# A nanobody against a peptidoglycan-binding domain protein

The target is a peptidoglycan-binding domain-containing protein from Sphingomonadales, and the sequence used may be just one domain of it.

Target sequence: MGPGIATGFLQRSLNALNRNGRDFTEIAVDRQIGGKTLAALQTFLQRRRPDGETILLKAVEALQGARYIKLAEQRPANEAFLYGWLAHRIS

Starting nanobody: QVQLQESGGGLVQAGGSLRLSCVASGRTVSEFNNVWFRQAPGKERKFVAAILIGLTFYAESVKGRFTISRDNAKNTVHLQMNSLKPEDTAVYYCHSQDRDTDNHYWGKGTQVTVSS

The site is mostly helical. It combines nonpolar target residues, including Leu10, Leu38, Leu41, Leu45, Leu56, Leu57 and Val60, with the polar Gln42 and the acidic Glu53. The nanobody meets it with all three CDR loops and part of its framework. Numbering runs sequentially along each chain and follows no antibody scheme.

Every structure and binding effect described here comes from computation, and none has been measured. Each trial makes one mutation in the current lead, which at first is the starting nanobody.

## 1. L55R

When L55R is applied, binding is predicted to weaken sharply. The binder's Leu55, in CDR2, rests against target Leu57 and Val60, whereas the arginine variant has no reliable bound model. A charged group is probably a poor partner for these hydrocarbon side chains, which cannot replace the water it would shed.

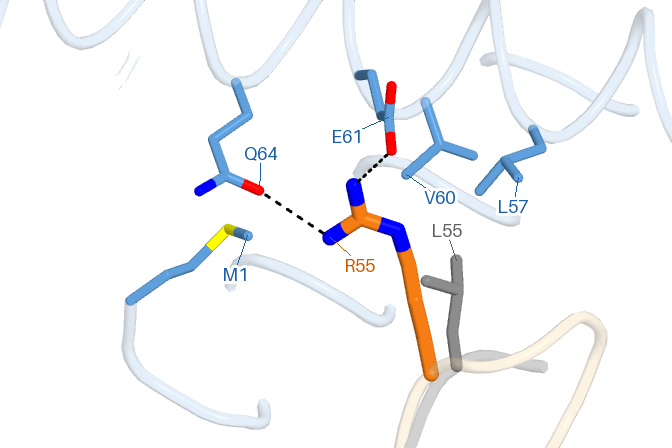
L55R near target Leu57, Val60 and Glu61, with the old side chain in gray, the new one in orange and target residues in blue. The close-ups each come from a single predicted structure, whose polar contacts are dashed; the description keeps to bonds found in a majority of the models.

## 2. L52Y

Variant L52Y shows a large loss in predicted affinity. Leu52 of CDR2 lies against target Leu38 and Leu41, and with tyrosine there the complex cannot be modelled with confidence. The rigid ring and its hydroxyl may demand more room than this nonpolar spot offers.

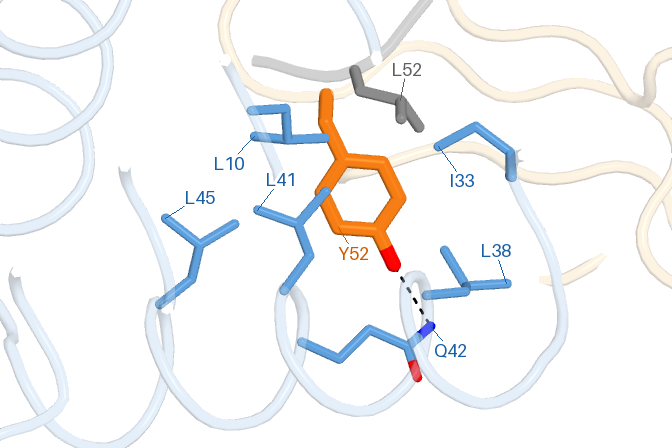
L52Y with target Leu10, Ile33, Leu38 and Leu41.

## 3. Y58W

The predicted effect of Y58W on binding is neutral. Tyr58 of CDR2 only grazes target Pro3, while the larger tryptophan packs against it. Aromatic rings often pair well with proline, but this extra contact brings no evident benefit, and tyrosine stays.

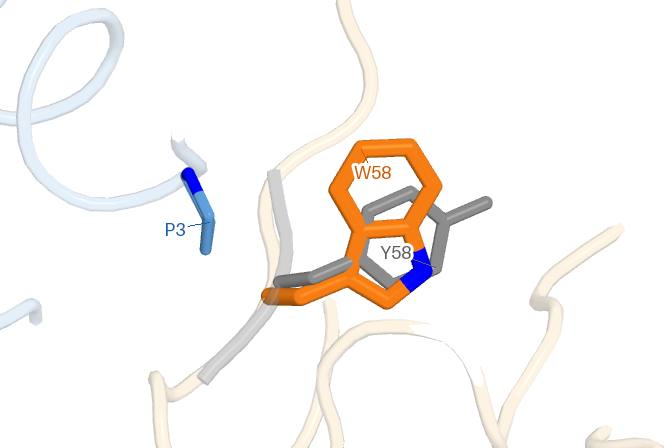
Y58W beside target Pro3.

## 4. L52G

With L52G, binding is expected to become far weaker. Glycine removes the binder side chain that meets target Leu38 and Leu41, and no dependable pose emerges. Since both tyrosine and glycine fail here, the position seems to need a nonpolar group of about leucine's size.

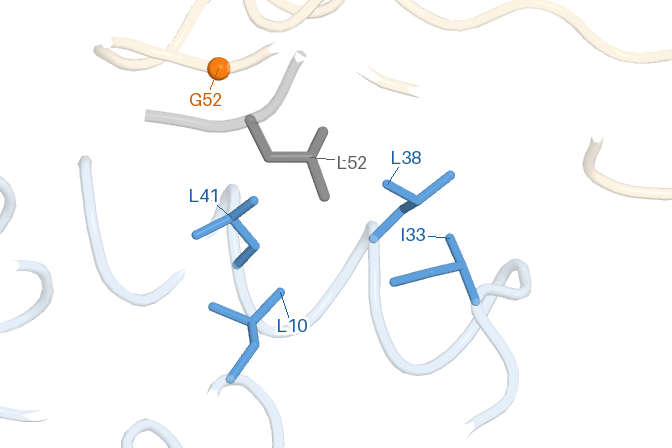
L52G laid onto the current lead's pose, near target Leu38 and Leu41.

## 5. I53L

For I53L, the calculation gives a steep drop in affinity. Ile53 of CDR2 nestles among target Leu45, Glu53, Leu56 and Leu57, and the leucine variant finds no convincing placement. The two residues are isomers that differ in where they branch, so shape appears to matter beyond hydrophobicity alone.

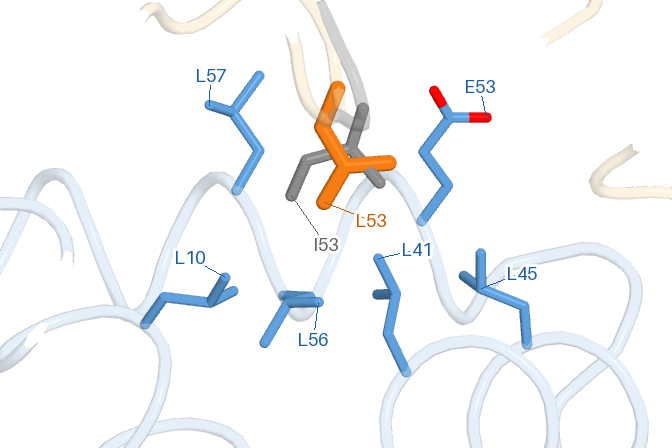
I53L among target Leu45, Glu53, Leu56 and Leu57.

## 6. V35F

Judged against the current lead, V35F greatly reduces predicted binding. Val35 of CDR1 touches target Leu38, as do the binder's Phe37 and Leu52. The variant's pose is unresolved, plausibly because a phenyl ring overfills a space already shared by several side chains.

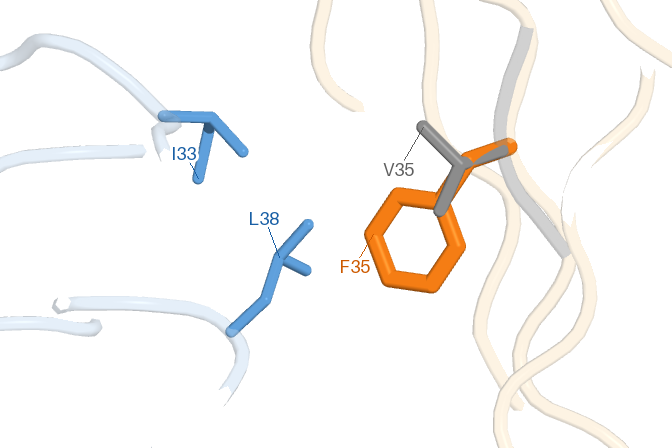
V35F laid onto the current lead's pose, near target Ile33 and Leu38.

## 7. F57I

Once F57I is made, the modelled interaction weakens severely. Phe57 of CDR2 covers target Ala6, Thr7 and Leu10, but the isoleucine variant yields no trustworthy complex. A branched aliphatic group may be unable to reproduce the broad, flat contact of the ring.

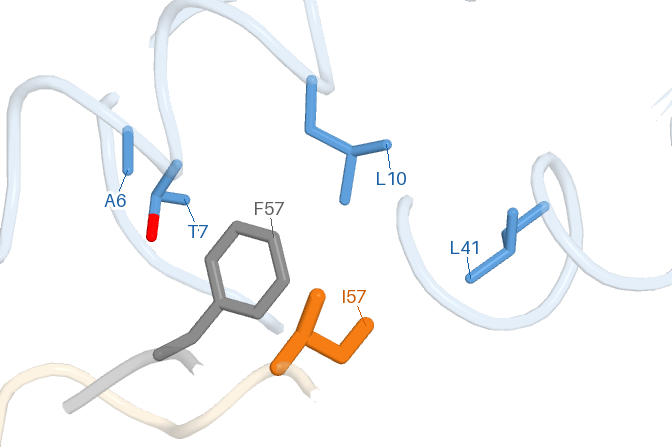
F57I facing target Ala6, Thr7 and Leu10.

## 8. R99K

Variant R99K gains in predicted affinity. Arg99 of CDR3 packs against target Leu45 and forms a salt bridge with target Glu53. Lysine preserves both interactions and also packs against Glu53 itself. Its slimmer, flexible chain may fit more closely while delivering the same positive charge. The mutation is carried forward in a new current lead.

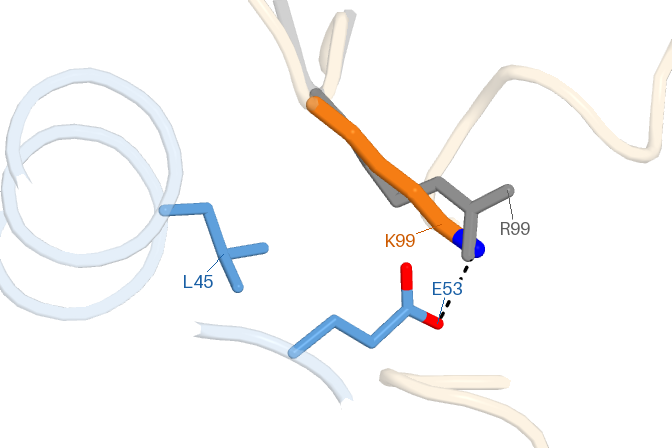
R99K with target Leu45 and Glu53.

## 9. H104N

The computed effect of H104N on binding is an improvement. His104 of CDR3 scarcely reaches target Gln42, whereas asparagine makes a hydrogen bond to it. Two amides can complement each other because each offers a donor and an acceptor, which may account for the gain. Asn104 joins Lys99 in the current lead.

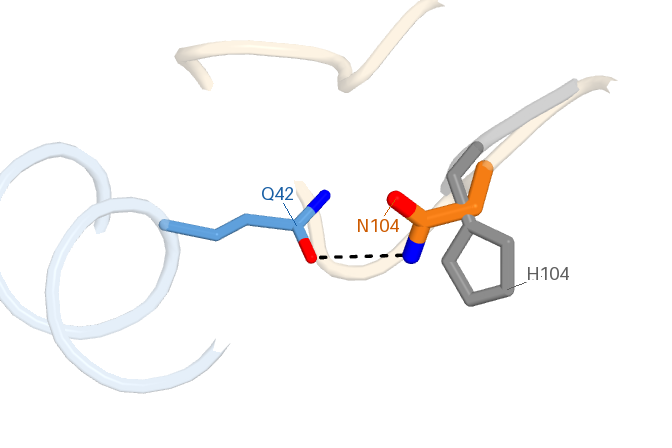
H104N beside target Gln42.

## 10. Q97L

When Q97L is applied, predicted binding stays about the same. Gln97 of CDR3 hydrogen-bonds to the backbone of target Leu38 and lies against target Gln42. Leucine packs against both residues but cannot make that bond, and the link from binder Asn104 to Gln42 also disappears. Added nonpolar contact may offset the polar losses. Glutamine is retained.

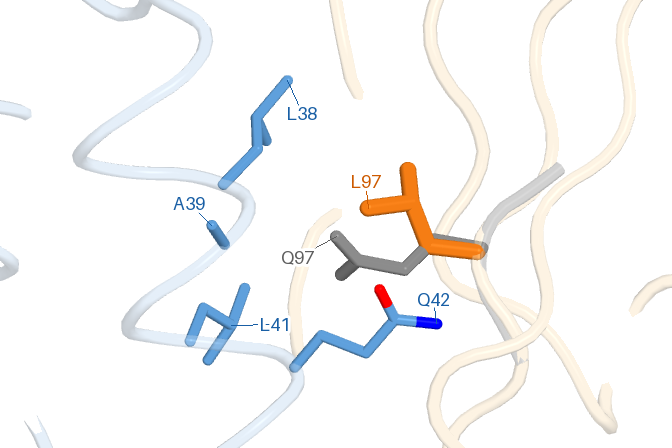
Q97L near target Leu38 and Gln42.

## 11. L55F

Variant L55F loses affinity in the prediction. Phenylalanine contacts target Leu57 and Val60 just as leucine does, but the binder's Ile53 no longer touches Leu57. The ring may disturb its neighbor's packing. The penalty is milder than with arginine, suggesting that position 55 prefers a side chain both nonpolar and compact.

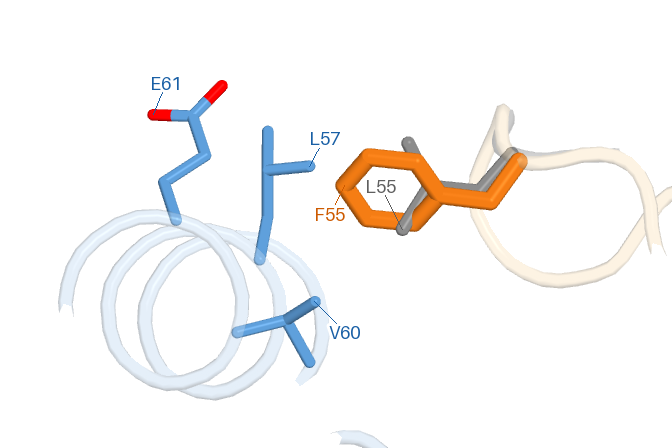
L55F against target Leu57 and Val60.

## 12. D102P

D102P has essentially no effect on computed binding. Asp102 of CDR3 only brushes target Gln42 and Gln46, and proline does likewise. The loop seems to tolerate both the lost charge and a more constrained backbone at this marginal position. The current lead is unchanged.

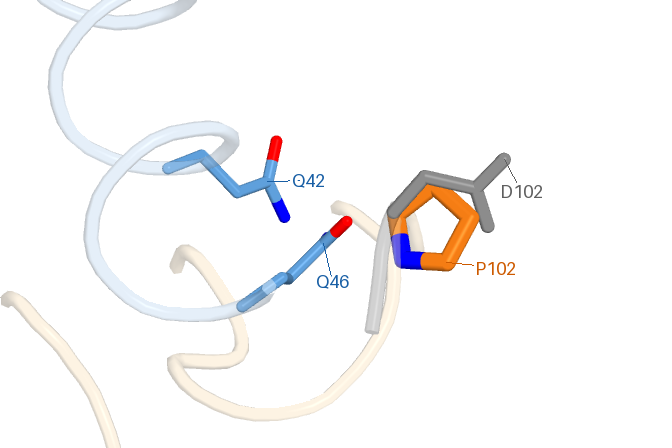
D102P near target Gln42 and Gln46.

## 13. D100Y

With D100Y, binding is expected to hold steady. In the current lead, Asp100 of CDR3 packs against target Arg49 and forms a salt bridge with it. Tyrosine keeps the packing and gives up the ion pair. Either the ring compensates, or the bridge contributes little because water competes for both charges. The mutation is not adopted.

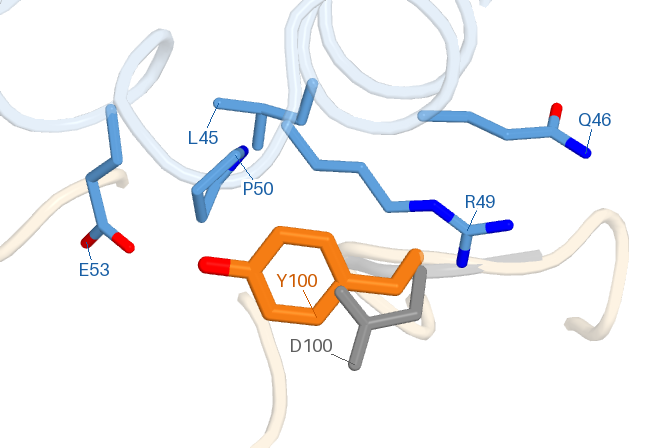
D100Y with target Gln46, Arg49 and Pro50.

## 14. I53T

Variant I53T suffers a large fall in modelled affinity. Threonine still reaches target Leu45, Glu53 and Leu57, but loses isoleucine's contact with Leu56. It branches at the same carbon as isoleucine, yet is shorter and carries a hydroxyl. Taken with I53L, this suggests that the pocket needs isoleucine's nonpolar reach as well as its branching.

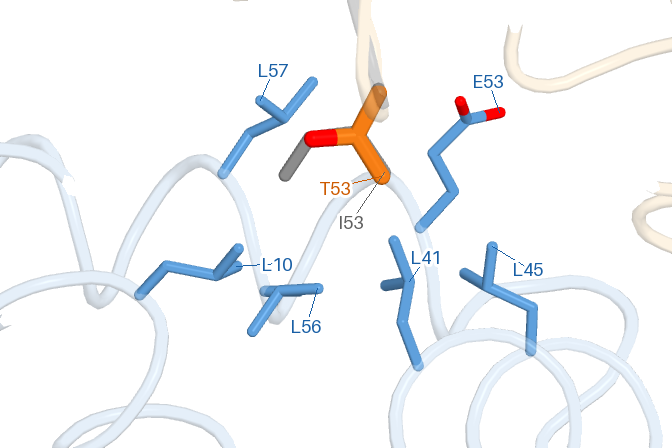
I53T among target Leu45, Glu53, Leu56 and Leu57.

## 15. F57S

The effect of F57S is a reduction in predicted binding. Serine trades the ring's packing on target Ala6, Thr7 and Leu10 for a hydrogen bond to Thr7. Elsewhere, binder Leu55 gains contact with target Met1, and binder Glu60 leaves target Pro3. Both replacements for Phe57 point to the value of its aromatic surface, although the contacts do not explain why serine costs less than isoleucine.

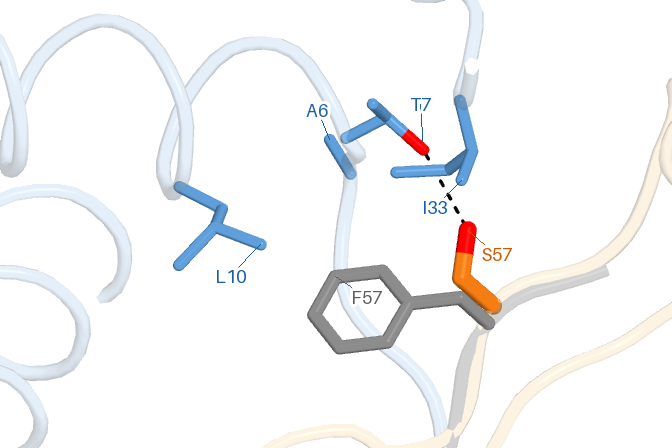
F57S facing target Ala6, Thr7 and Leu10.

## 16. Y58I

When Y58I is applied, predicted binding hardly changes. Isoleucine, like tyrosine, only skims target Pro3, and the binder's Glu60 loses its contact with that proline. With tryptophan also neutral, position 58 appears to contribute little, and Tyr58 remains.

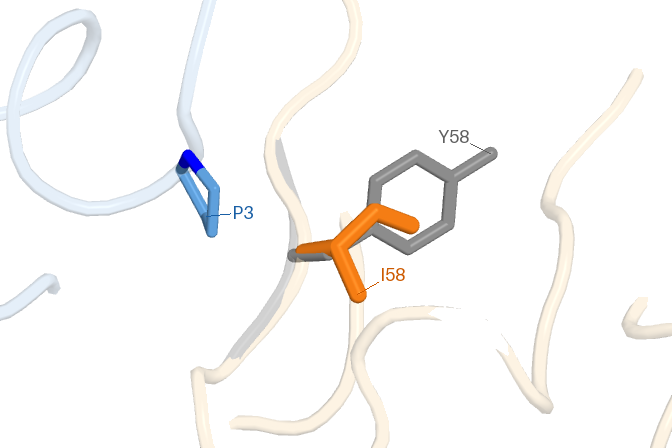
Y58I beside target Pro3.

## 17. I53K

Variant I53K is computed to bind far more weakly. In place of isoleucine's contacts with target Leu45, Glu53, Leu56 and Leu57, there is no credible bound arrangement. Lysine could in principle pair with target Glu53, but it would bring charge into a leucine-rich pocket. Like leucine and threonine, it probably fails to match that pocket's shape.

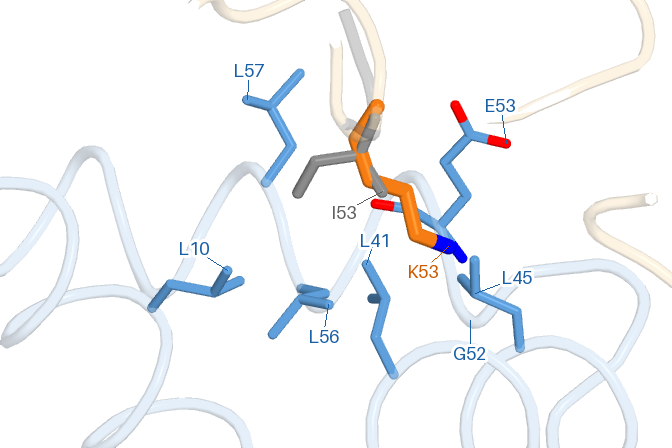
I53K laid onto the current lead's pose, among target Leu45, Glu53, Leu56 and Leu57.

## 18. D98L

Relative to the current lead, D98L is neutral for predicted binding. Asp98 of CDR3 hydrogen-bonds through its backbone to target Gln42, which the leucine only just touches. The salt bridge between binder Asp100 and target Arg49 is lost too. The contacts do not show why these losses cost so little. Aspartate is kept.

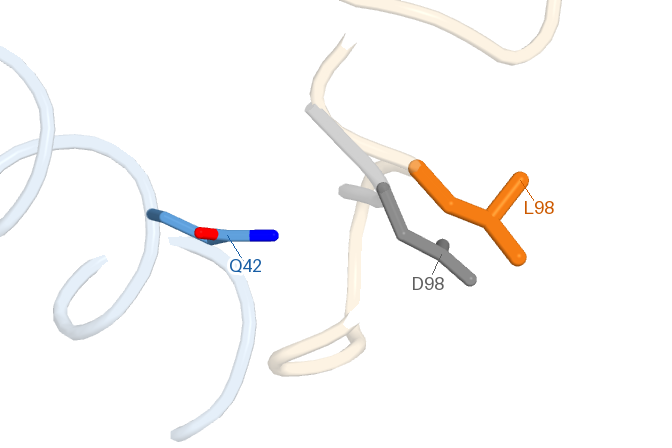
D98L beside target Gln42.

## 19. D102I

With D102I, the modelled binding strength is much as before. Isoleucine retains aspartate's faint contact with target Gln42 and loses the one with Gln46. As with proline, the side chain seems too loosely engaged to matter, and the mutation is not carried forward.

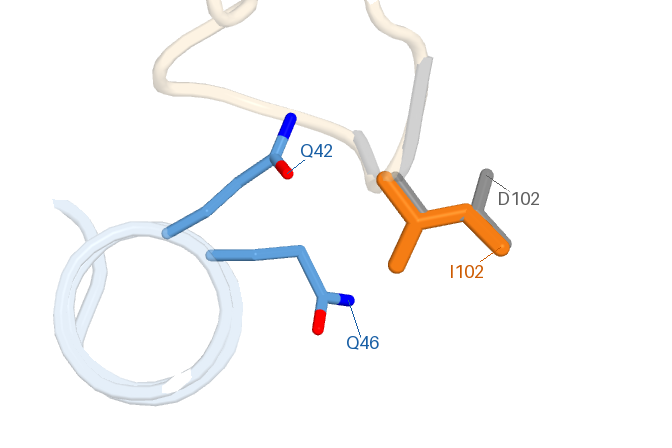
D102I near target Gln42 and Gln46.

## The resulting design

The best design overall carries R99K and H104N, both in CDR3. It is predicted to bind far better than the starting nanobody, and its modelled interface is of moderate confidence.

Final nanobody: QVQLQESGGGLVQAGGSLRLSCVASGRTVSEFNNVWFRQAPGKERKFVAAILIGLTFYAESVKGRFTISRDNAKNTVHLQMNSLKPEDTAVYYCHSQDKDTDNNYWGKGTQVTVSS

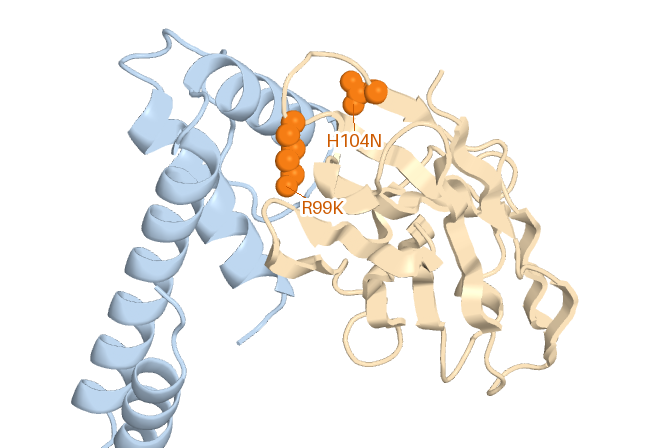
The whole final complex, with the target in pale blue, the binder in pale orange and the side chains that differ from the start as orange spheres.

## What this target wants from a binder

The predictions favor a closely fitted nonpolar core, supplied mainly by CDR2. Binder Leu52 meets target Leu38 and Leu41, Ile53 fills the pocket formed by Leu45, Leu56 and Leu57, and Leu55 covers Leu57 and Val60. The binder also does best with aromatic Phe57 over target Ala6, Thr7 and Leu10, and with small Val35 against target Leu38. Framework Phe37 and Phe47 add packing, though neither is varied here.

In CDR3, the predictions favor polar groups matched to specific partners: lysine at binder position 99 for target Glu53 and Leu45, and asparagine at 104 for target Gln42. That glutamine also hydrogen-bonds to the backbone of binder residues 98, 101 and 103. Binder positions 58, 97, 98, 100 and 102 accept the replacements tried with no clear predicted gain or loss.

The changes to avoid, on these predictions, all lie in the binder's core: positive charge at 53 or 55, aromatic bulk at 35, 52 or 55, a smaller side chain at 52, 53 or 57, and even seemingly conservative nonpolar swaps such as I53L and F57I.